Client: The target is the flagellar protein FliL from Desulfovibrionaceae, possibly a single domain of it.

Target sequence: MRRVALPLLAVFWLACWGLAGQALAQGEPVARGGVVTYPSFEVNVDDNGGLGRLRLGFEVLFTDELGAKAAATLQVRESILLFLRGKTAAELLAPKGRDRLRAELLAHINTAIGSPKAVKLFYLDYIVVKGTP

Starting minibinder: EPFDKFVVIKIKERKDEGDYDGILDIFVYIDDGGNTYEFEFEYDQKRKKVTNSKYKADSDDPEKAEEMQKQIIEFLKENQ

Consultant: Every structure and binding effect here is computed rather than measured.

Client: Are p.Val7Phe, p.Tyr20Glu and p.Asp21Ile in the binder something I'd regret ordering?

Consultant: Not really; predicted binding is about unchanged. In the binder's first strand, Phe7 keeps valine's backbone hydrogen bond to target Lys130 and also rests against that lysine. Loop residue 20 trades contact with target Phe122 for a salt bridge to target Lys120, while Ile21 takes over at Phe122. Binder Ile9 loses target Leu93. Gains and losses may cancel, and the starting design remains the incumbent.

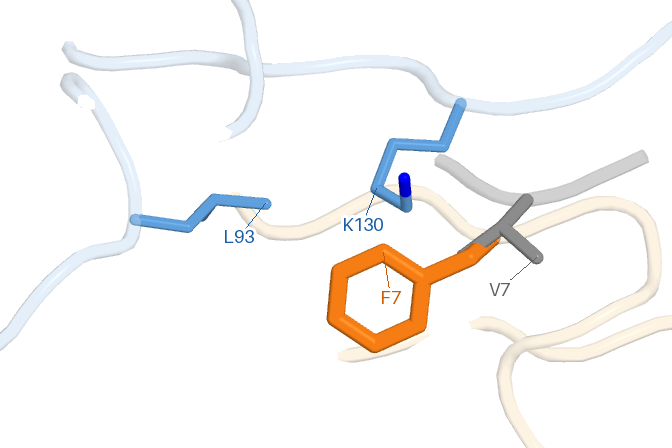
p.Val7Phe near target Leu93 and Lys130, with the old side chain gray, the new one orange and target residues blue. Here and below, any dashes link polar atoms that lie close in one sampled model; the text counts only contacts that most of the models share.

Client: Would p.Phe3Leu with p.Ile11Val be a step backward?

Consultant: Yes, predicted binding worsens sharply. In the incumbent, loop residue Phe3 touches target Lys130, and first-strand Ile11 lies against target Arg98 and Tyr126, pairing with the latter's backbone. Both replacements are smaller, which could loosen the fit, but the complex is too uncertain to show new contacts.

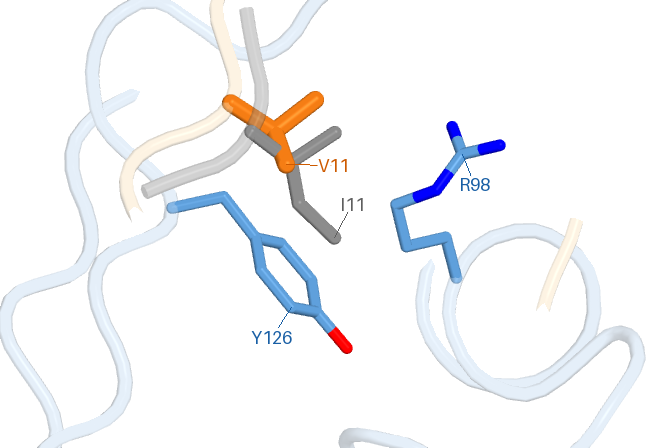
p.Ile11Val beside target Arg98 and Tyr126.

Client: What are p.Phe6Ser, p.Ile11Thr and p.Tyr29Phe likely to do to binding?

Consultant: Likely diminish it greatly, and again no reliable placement emerges. Binder Phe6 normally covers target Val129, Thr132 and Pro133, whereas Tyr29 has no lasting contact. Putting small polar side chains at 6 and 11 plausibly removes too much hydrophobic surface.

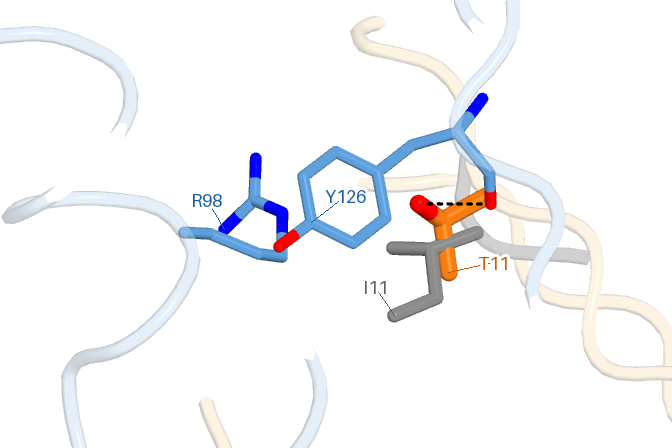
p.Ile11Thr beside target Arg98 and Tyr126.

Client: Would I regret ordering p.Val7Ile with p.Leu24Met?

Consultant: Probably; predicted binding gets much worse. Ile7 retains the backbone bond to target Lys130, and second-strand Met24 meets target Arg98 as leucine did. Binder Gln45 loses its hydrogen bond to Arg98, but Asn79 gains bonds to the backbone of target Lys96 and Gly97. The contacts don't explain so large a drop.

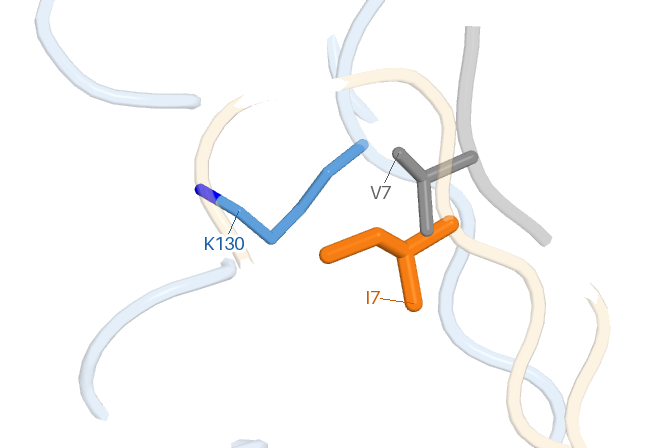
p.Val7Ile next to target Lys130.

Client: Would p.Val7Phe with p.Phe75Tyr set the binder back?

Consultant: No, the prediction is a step forward. Phe7 again adds side-chain contact with target Lys130. In the binder's helix, Phe75 only grazed target Leu93, whereas tyrosine's hydroxyl can reach its backbone and a hydrogen bond forms. Binder Lys10 also gains a salt bridge to target Asp125, though Ile9 loses Leu93. Neither mutation can take sole credit, and both enter the new incumbent.

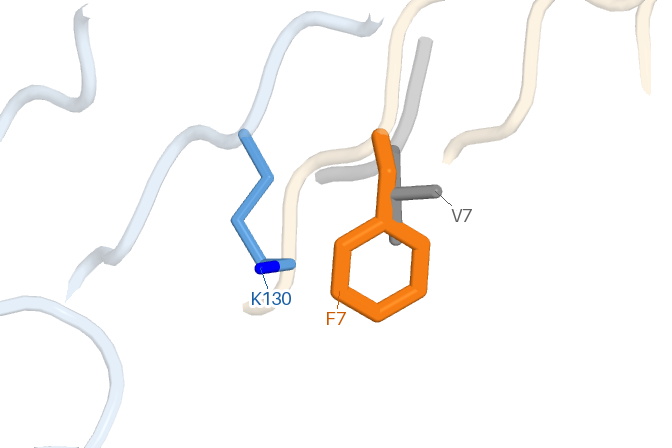
p.Val7Phe next to target Lys130.

Client: What should I expect from p.Phe7Ile with p.Tyr55Phe?

Consultant: Weaker predicted binding. Ile7 keeps the backbone bond but gives up the ring's contact with target Lys130, although binder Ile9 regains target Leu93. Position 55 makes no lasting contact either way, so I suspect the lost ring, which suits the long aliphatic stem of a lysine.

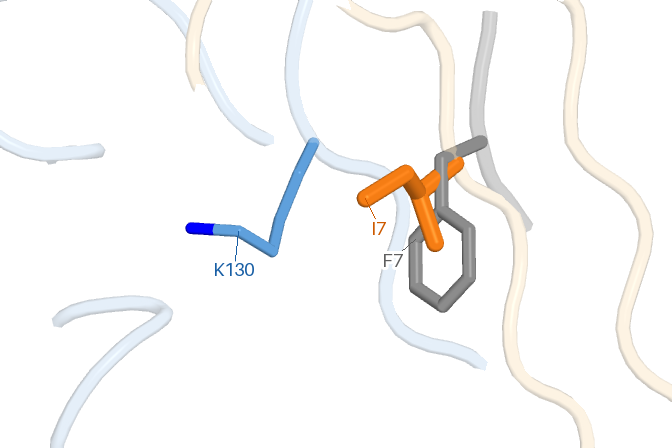
p.Phe7Ile next to target Lys130.

Client: Are p.Gly18Pro and p.Gln80Val an order I'd regret?

Consultant: Probably; modelled binding gets worse. Binder Gly18 had a backbone hydrogen bond to target Lys120, which the more rigid proline lacks. Terminal Gln80 bonded to target Arg98, while valine merely brushes target Leu93, Ala94 and Pro95. The binder shifts, losing the salt bridge from its Lys10 and the bonds from its Glu13 to target Tyr123. Glu13 also ends up near the like-charged target Asp99.

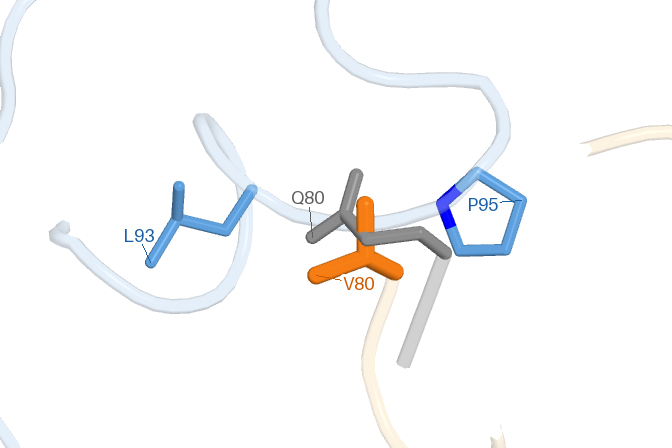
p.Gln80Val near target Leu93 and Pro95, with the old binder laid onto the new pose.

Client: Would p.Lys10Arg, p.Asp21Val and p.Asn79Phe be a step backward?

Consultant: No, a predicted step forward. Arg10 preserves the salt bridge to target Asp125 and the contact with target Ile127, and position 21 still has no steady partner. In the binder's helix, Asn79 touched target Pro95; Phe79 instead lies against target Arg98, whose flat charged group suits an aromatic ring. Binder Tyr20 gains a hydrogen bond to target Glu59, while Gly18 loses its own to Lys120. The contributions can't be separated, and all three join the incumbent.

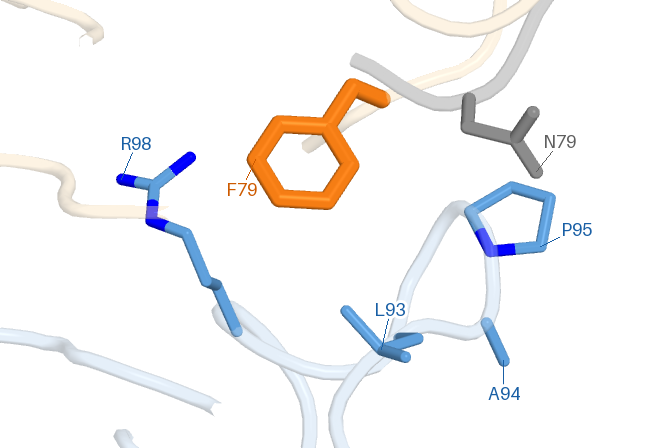
p.Asn79Phe among target Leu93, Ala94, Pro95 and Arg98.

Client: What are p.Ile11Val, p.Lys15Pro and p.Ala65Val likely to do?

Consultant: Likely diminish binding. Val11 keeps its contact with target Arg98 and its backbone bond to target Tyr126, but no longer nestles against that tyrosine. In the loop, Pro15 touches target Phe122 but cannot replace lysine's salt bridge to target Glu59, and binder Tyr20 loses its bond to Glu59 too. Helix position 65 makes no steady contact.

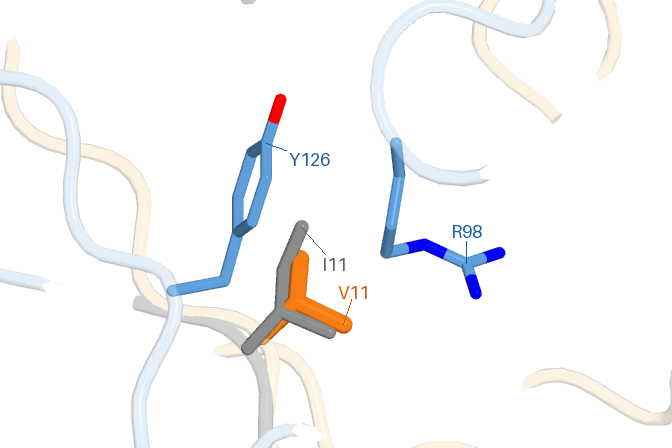
p.Ile11Val beside target Arg98 and Tyr126.

Client: Would I regret ordering just p.Lys15Pro and p.Ala65Val?

Consultant: Probably; predicted binding falls even with Ile11 intact. The salt bridge to target Glu59 disappears, Pro15 finds no steady partner, and binder Tyr20 lets go of both Glu59 and target Phe122. With Val65 making no contact, proline seems the likelier cause, since it removes a charge and constrains the loop.

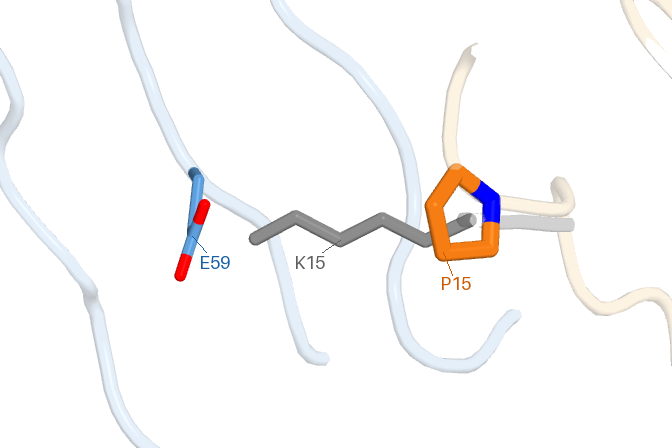
p.Lys15Pro near target Glu59.

Client: Would p.Gln80Leu alone be a step backward?

Consultant: No, it is predicted to improve binding. In the incumbent, Gln80 makes a backbone hydrogen bond with target Pro95. Leu80 bonds through its backbone to target Lys96 instead and leans on target Arg98. Leucine probably reaches the arginine's hydrocarbon stem, which the shorter valine did not contact in its design. This becomes the incumbent.

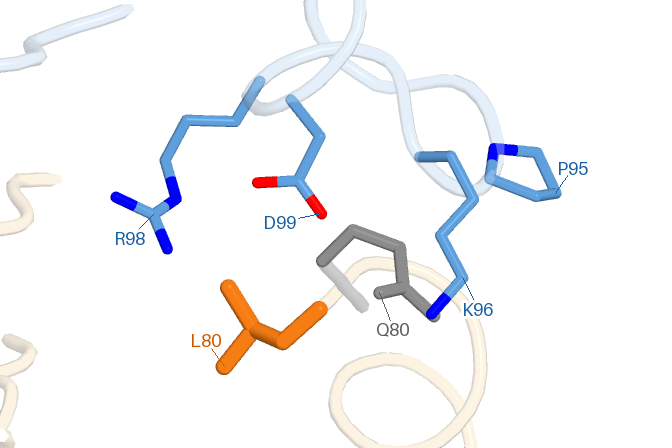
p.Gln80Leu among target Pro95, Lys96, Arg98 and Asp99.

Client: What are p.Tyr20Glu and p.Gly22Ala likely to do to binding?

Consultant: Likely very little. Binder residue 20 exchanges its hydrogen bond to target Glu59 and contact with target Phe122 for a salt bridge to target Lys120. Ala22, like glycine, has no steady contact. Binder Asp19 gains contacts with target Leu61 and Lys120, while Phe79 leaves target Arg98. It looks like an even trade, so the incumbent stays.

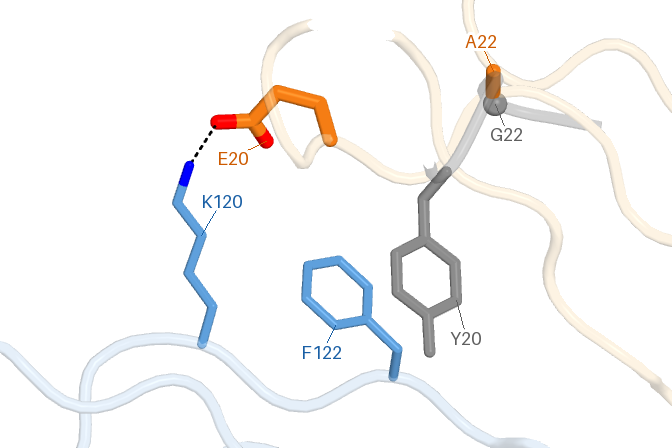
p.Tyr20Glu and p.Gly22Ala with target Lys120 and Phe122, the old binder laid onto the new pose.

Client: Are p.Lys15Pro, p.Tyr20Glu and p.Arg47Thr something I'd regret?

Consultant: Probably; computed binding gets worse. Both loop links to target Glu59 vanish, and this time Glu20 finds no compensating salt bridge. Binder Leu24 and Phe79 also lose target Arg98, while position 47 has no steady contact before or after. Each design with Pro15 has fared worse, though it has never appeared alone.

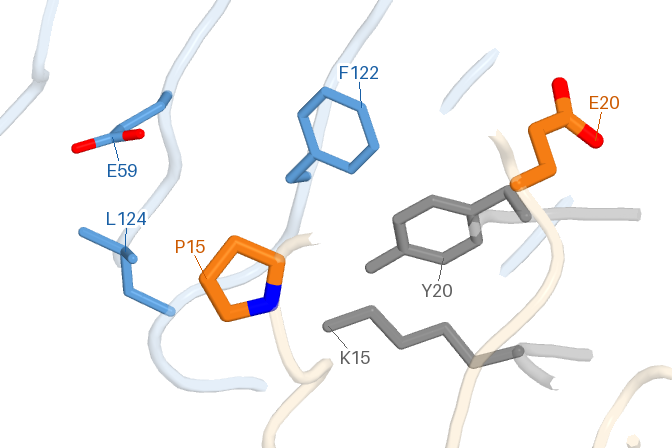
p.Tyr20Glu and p.Lys15Pro near target Glu59, Phe122 and Leu124.

Client: Would p.Phe3Ile with p.Ile11His be a step backward?

Consultant: Yes, a large one in the prediction. Ile3 loses what was only a faint touch on target Lys130. His11 keeps isoleucine's contacts with target Arg98 and Tyr126 and even adds a hydrogen bond to Arg98, while binder Leu80 loses its bond to target Lys96. Perhaps this site accommodates a polar ring poorly, but the contacts don't account for the size of the loss.

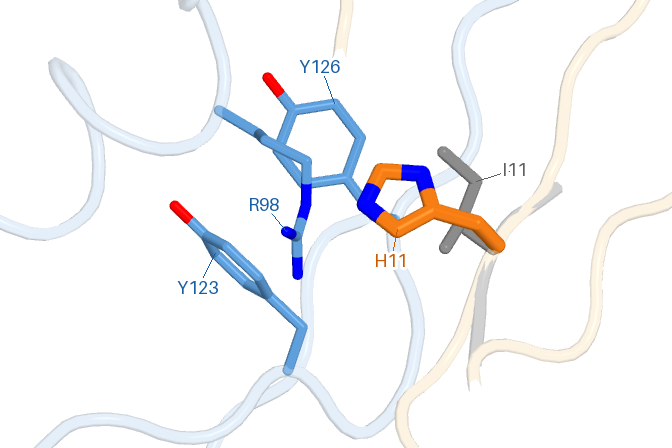
p.Ile11His among target Arg98, Tyr123 and Tyr126, with the old binder laid onto the new pose.

Client: What would p.Ile9Val, p.Tyr20Phe and p.Glu78Ser likely do?

Consultant: Likely weaken binding. Val9 keeps the strand's backbone bond to target Val128. Phe20 rests against target Glu59, Phe122 and Leu124, but lacks the hydroxyl that could bond to Glu59. In the helix, Ser78 settles against target Pro95, which glutamate only skimmed, and binder Leu80 loses its bond to target Lys96. The missing hydrogen bonds may outweigh the added contact.

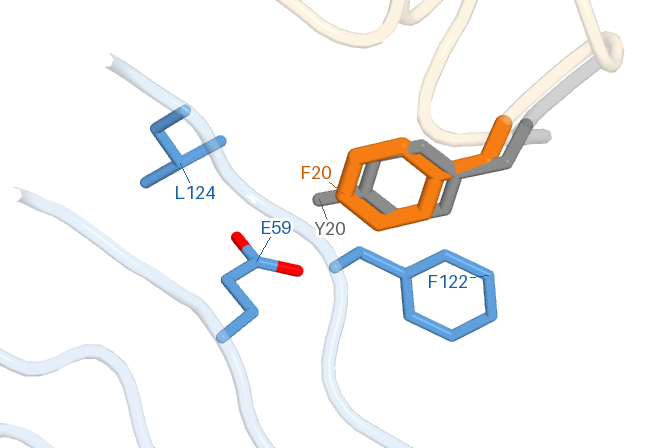
p.Tyr20Phe near target Glu59, Phe122 and Leu124.

Client: Would I regret ordering p.Phe3Leu, p.Arg10Tyr and p.Glu13Arg?

Consultant: Probably; predicted binding is far worse. First-strand Glu13 formed salt bridges with target Arg98 and Arg102 and bonded to the backbone of target Tyr123. Arg13 holds none of these, plausibly because the target's arginines repel it. The binder sits differently altogether: Tyr10 meets target Lys130, the bridge to target Asp125 is gone, and Leu3 grazes Tyr123.

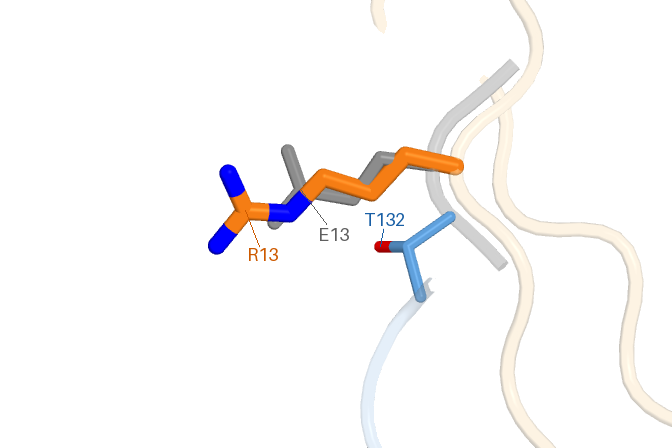
p.Glu13Arg with target Thr132, the old binder laid onto the new pose.

Client: Would p.Arg10Gly with p.Glu13Val be a step backward?

Consultant: Yes, modelled binding worsens. Gly10 only skims target Tyr126 and Ile127, and Val13 pairs with target Leu124 instead of Tyr123. Neither can form the former salt bridges. The binder slides, its Ile11 losing side-chain contact with target Arg98 and Tyr126, and its Lys15 losing target Glu59. The charges at 10 and 13 may help keep the strand aligned.

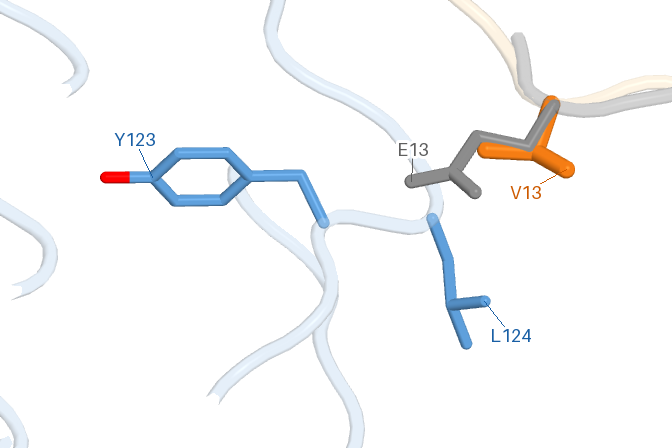
p.Glu13Val near target Tyr123 and Leu124, with the old binder laid onto the new pose.

Client: What's p.Gly18Asn likely to do to binding?

Consultant: Likely nothing much. Neither glycine nor asparagine at this binder loop position holds a steady target contact, so the incumbent stays.

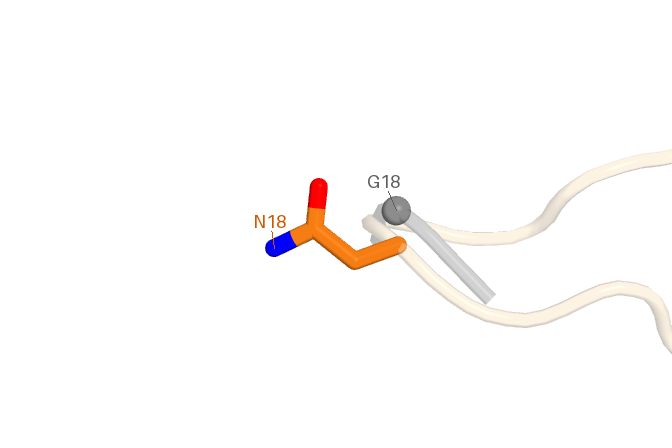
p.Gly18Asn, with no target residue close enough to be drawn.

Client: Which design comes out best overall?

Consultant: The one carrying p.Val7Phe, p.Lys10Arg, p.Asp21Val, p.Phe75Tyr, p.Asn79Phe and p.Gln80Leu. It is predicted to bind far better than the start, with a confidently modelled interface.

Final sequence: EPFDKFFVIRIKERKDEGDYVGILDIFVYIDDGGNTYEFEFEYDQKRKKVTNSKYKADSDDPEKAEEMQKQIIEYLKEFL

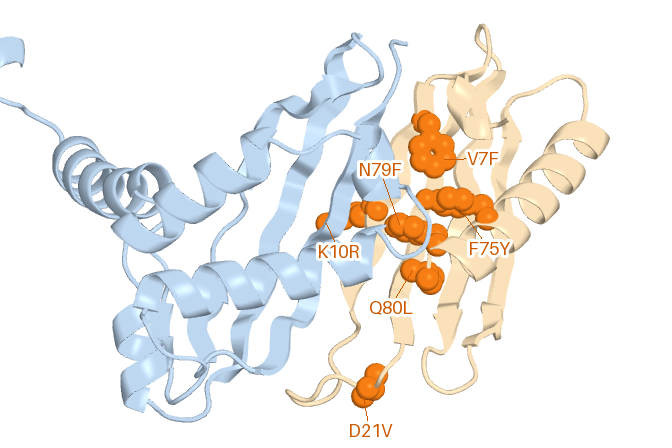
The whole final complex, with the target pale blue, the binder pale orange and side chains that differ from the start as orange spheres.

Client: So what does this target want from a binder?

Consultant: The predictions favor a strand that pairs with the target's backbone at Tyr123, Tyr126, Val128 and Lys130. Along that binder strand, they favor aromatic rings at 6 and 7, against target Val129, Pro133 and Lys130, and isoleucine at 11, against target Arg98 and Tyr126. Charges should be complementary: positive at binder 10 for target Asp125, negative at 13 for target Arg98 and Arg102, and lysine at 15 for target Glu59.

They also favor binder Tyr75 bonding to the backbone of target Leu93, with hydrophobic Leu24, Phe79 and Leu80 around target Arg98. Binder position 20 accepts tyrosine, or glutamate when it reaches target Lys120, and 18 tolerates asparagine.

The predictions argue against smaller or polar residues at binder 6 and 11, isoleucine at 7, proline at 15, and removing or reversing the charges at 10 and 13. Those warnings all come from combined mutations, so each is an inference.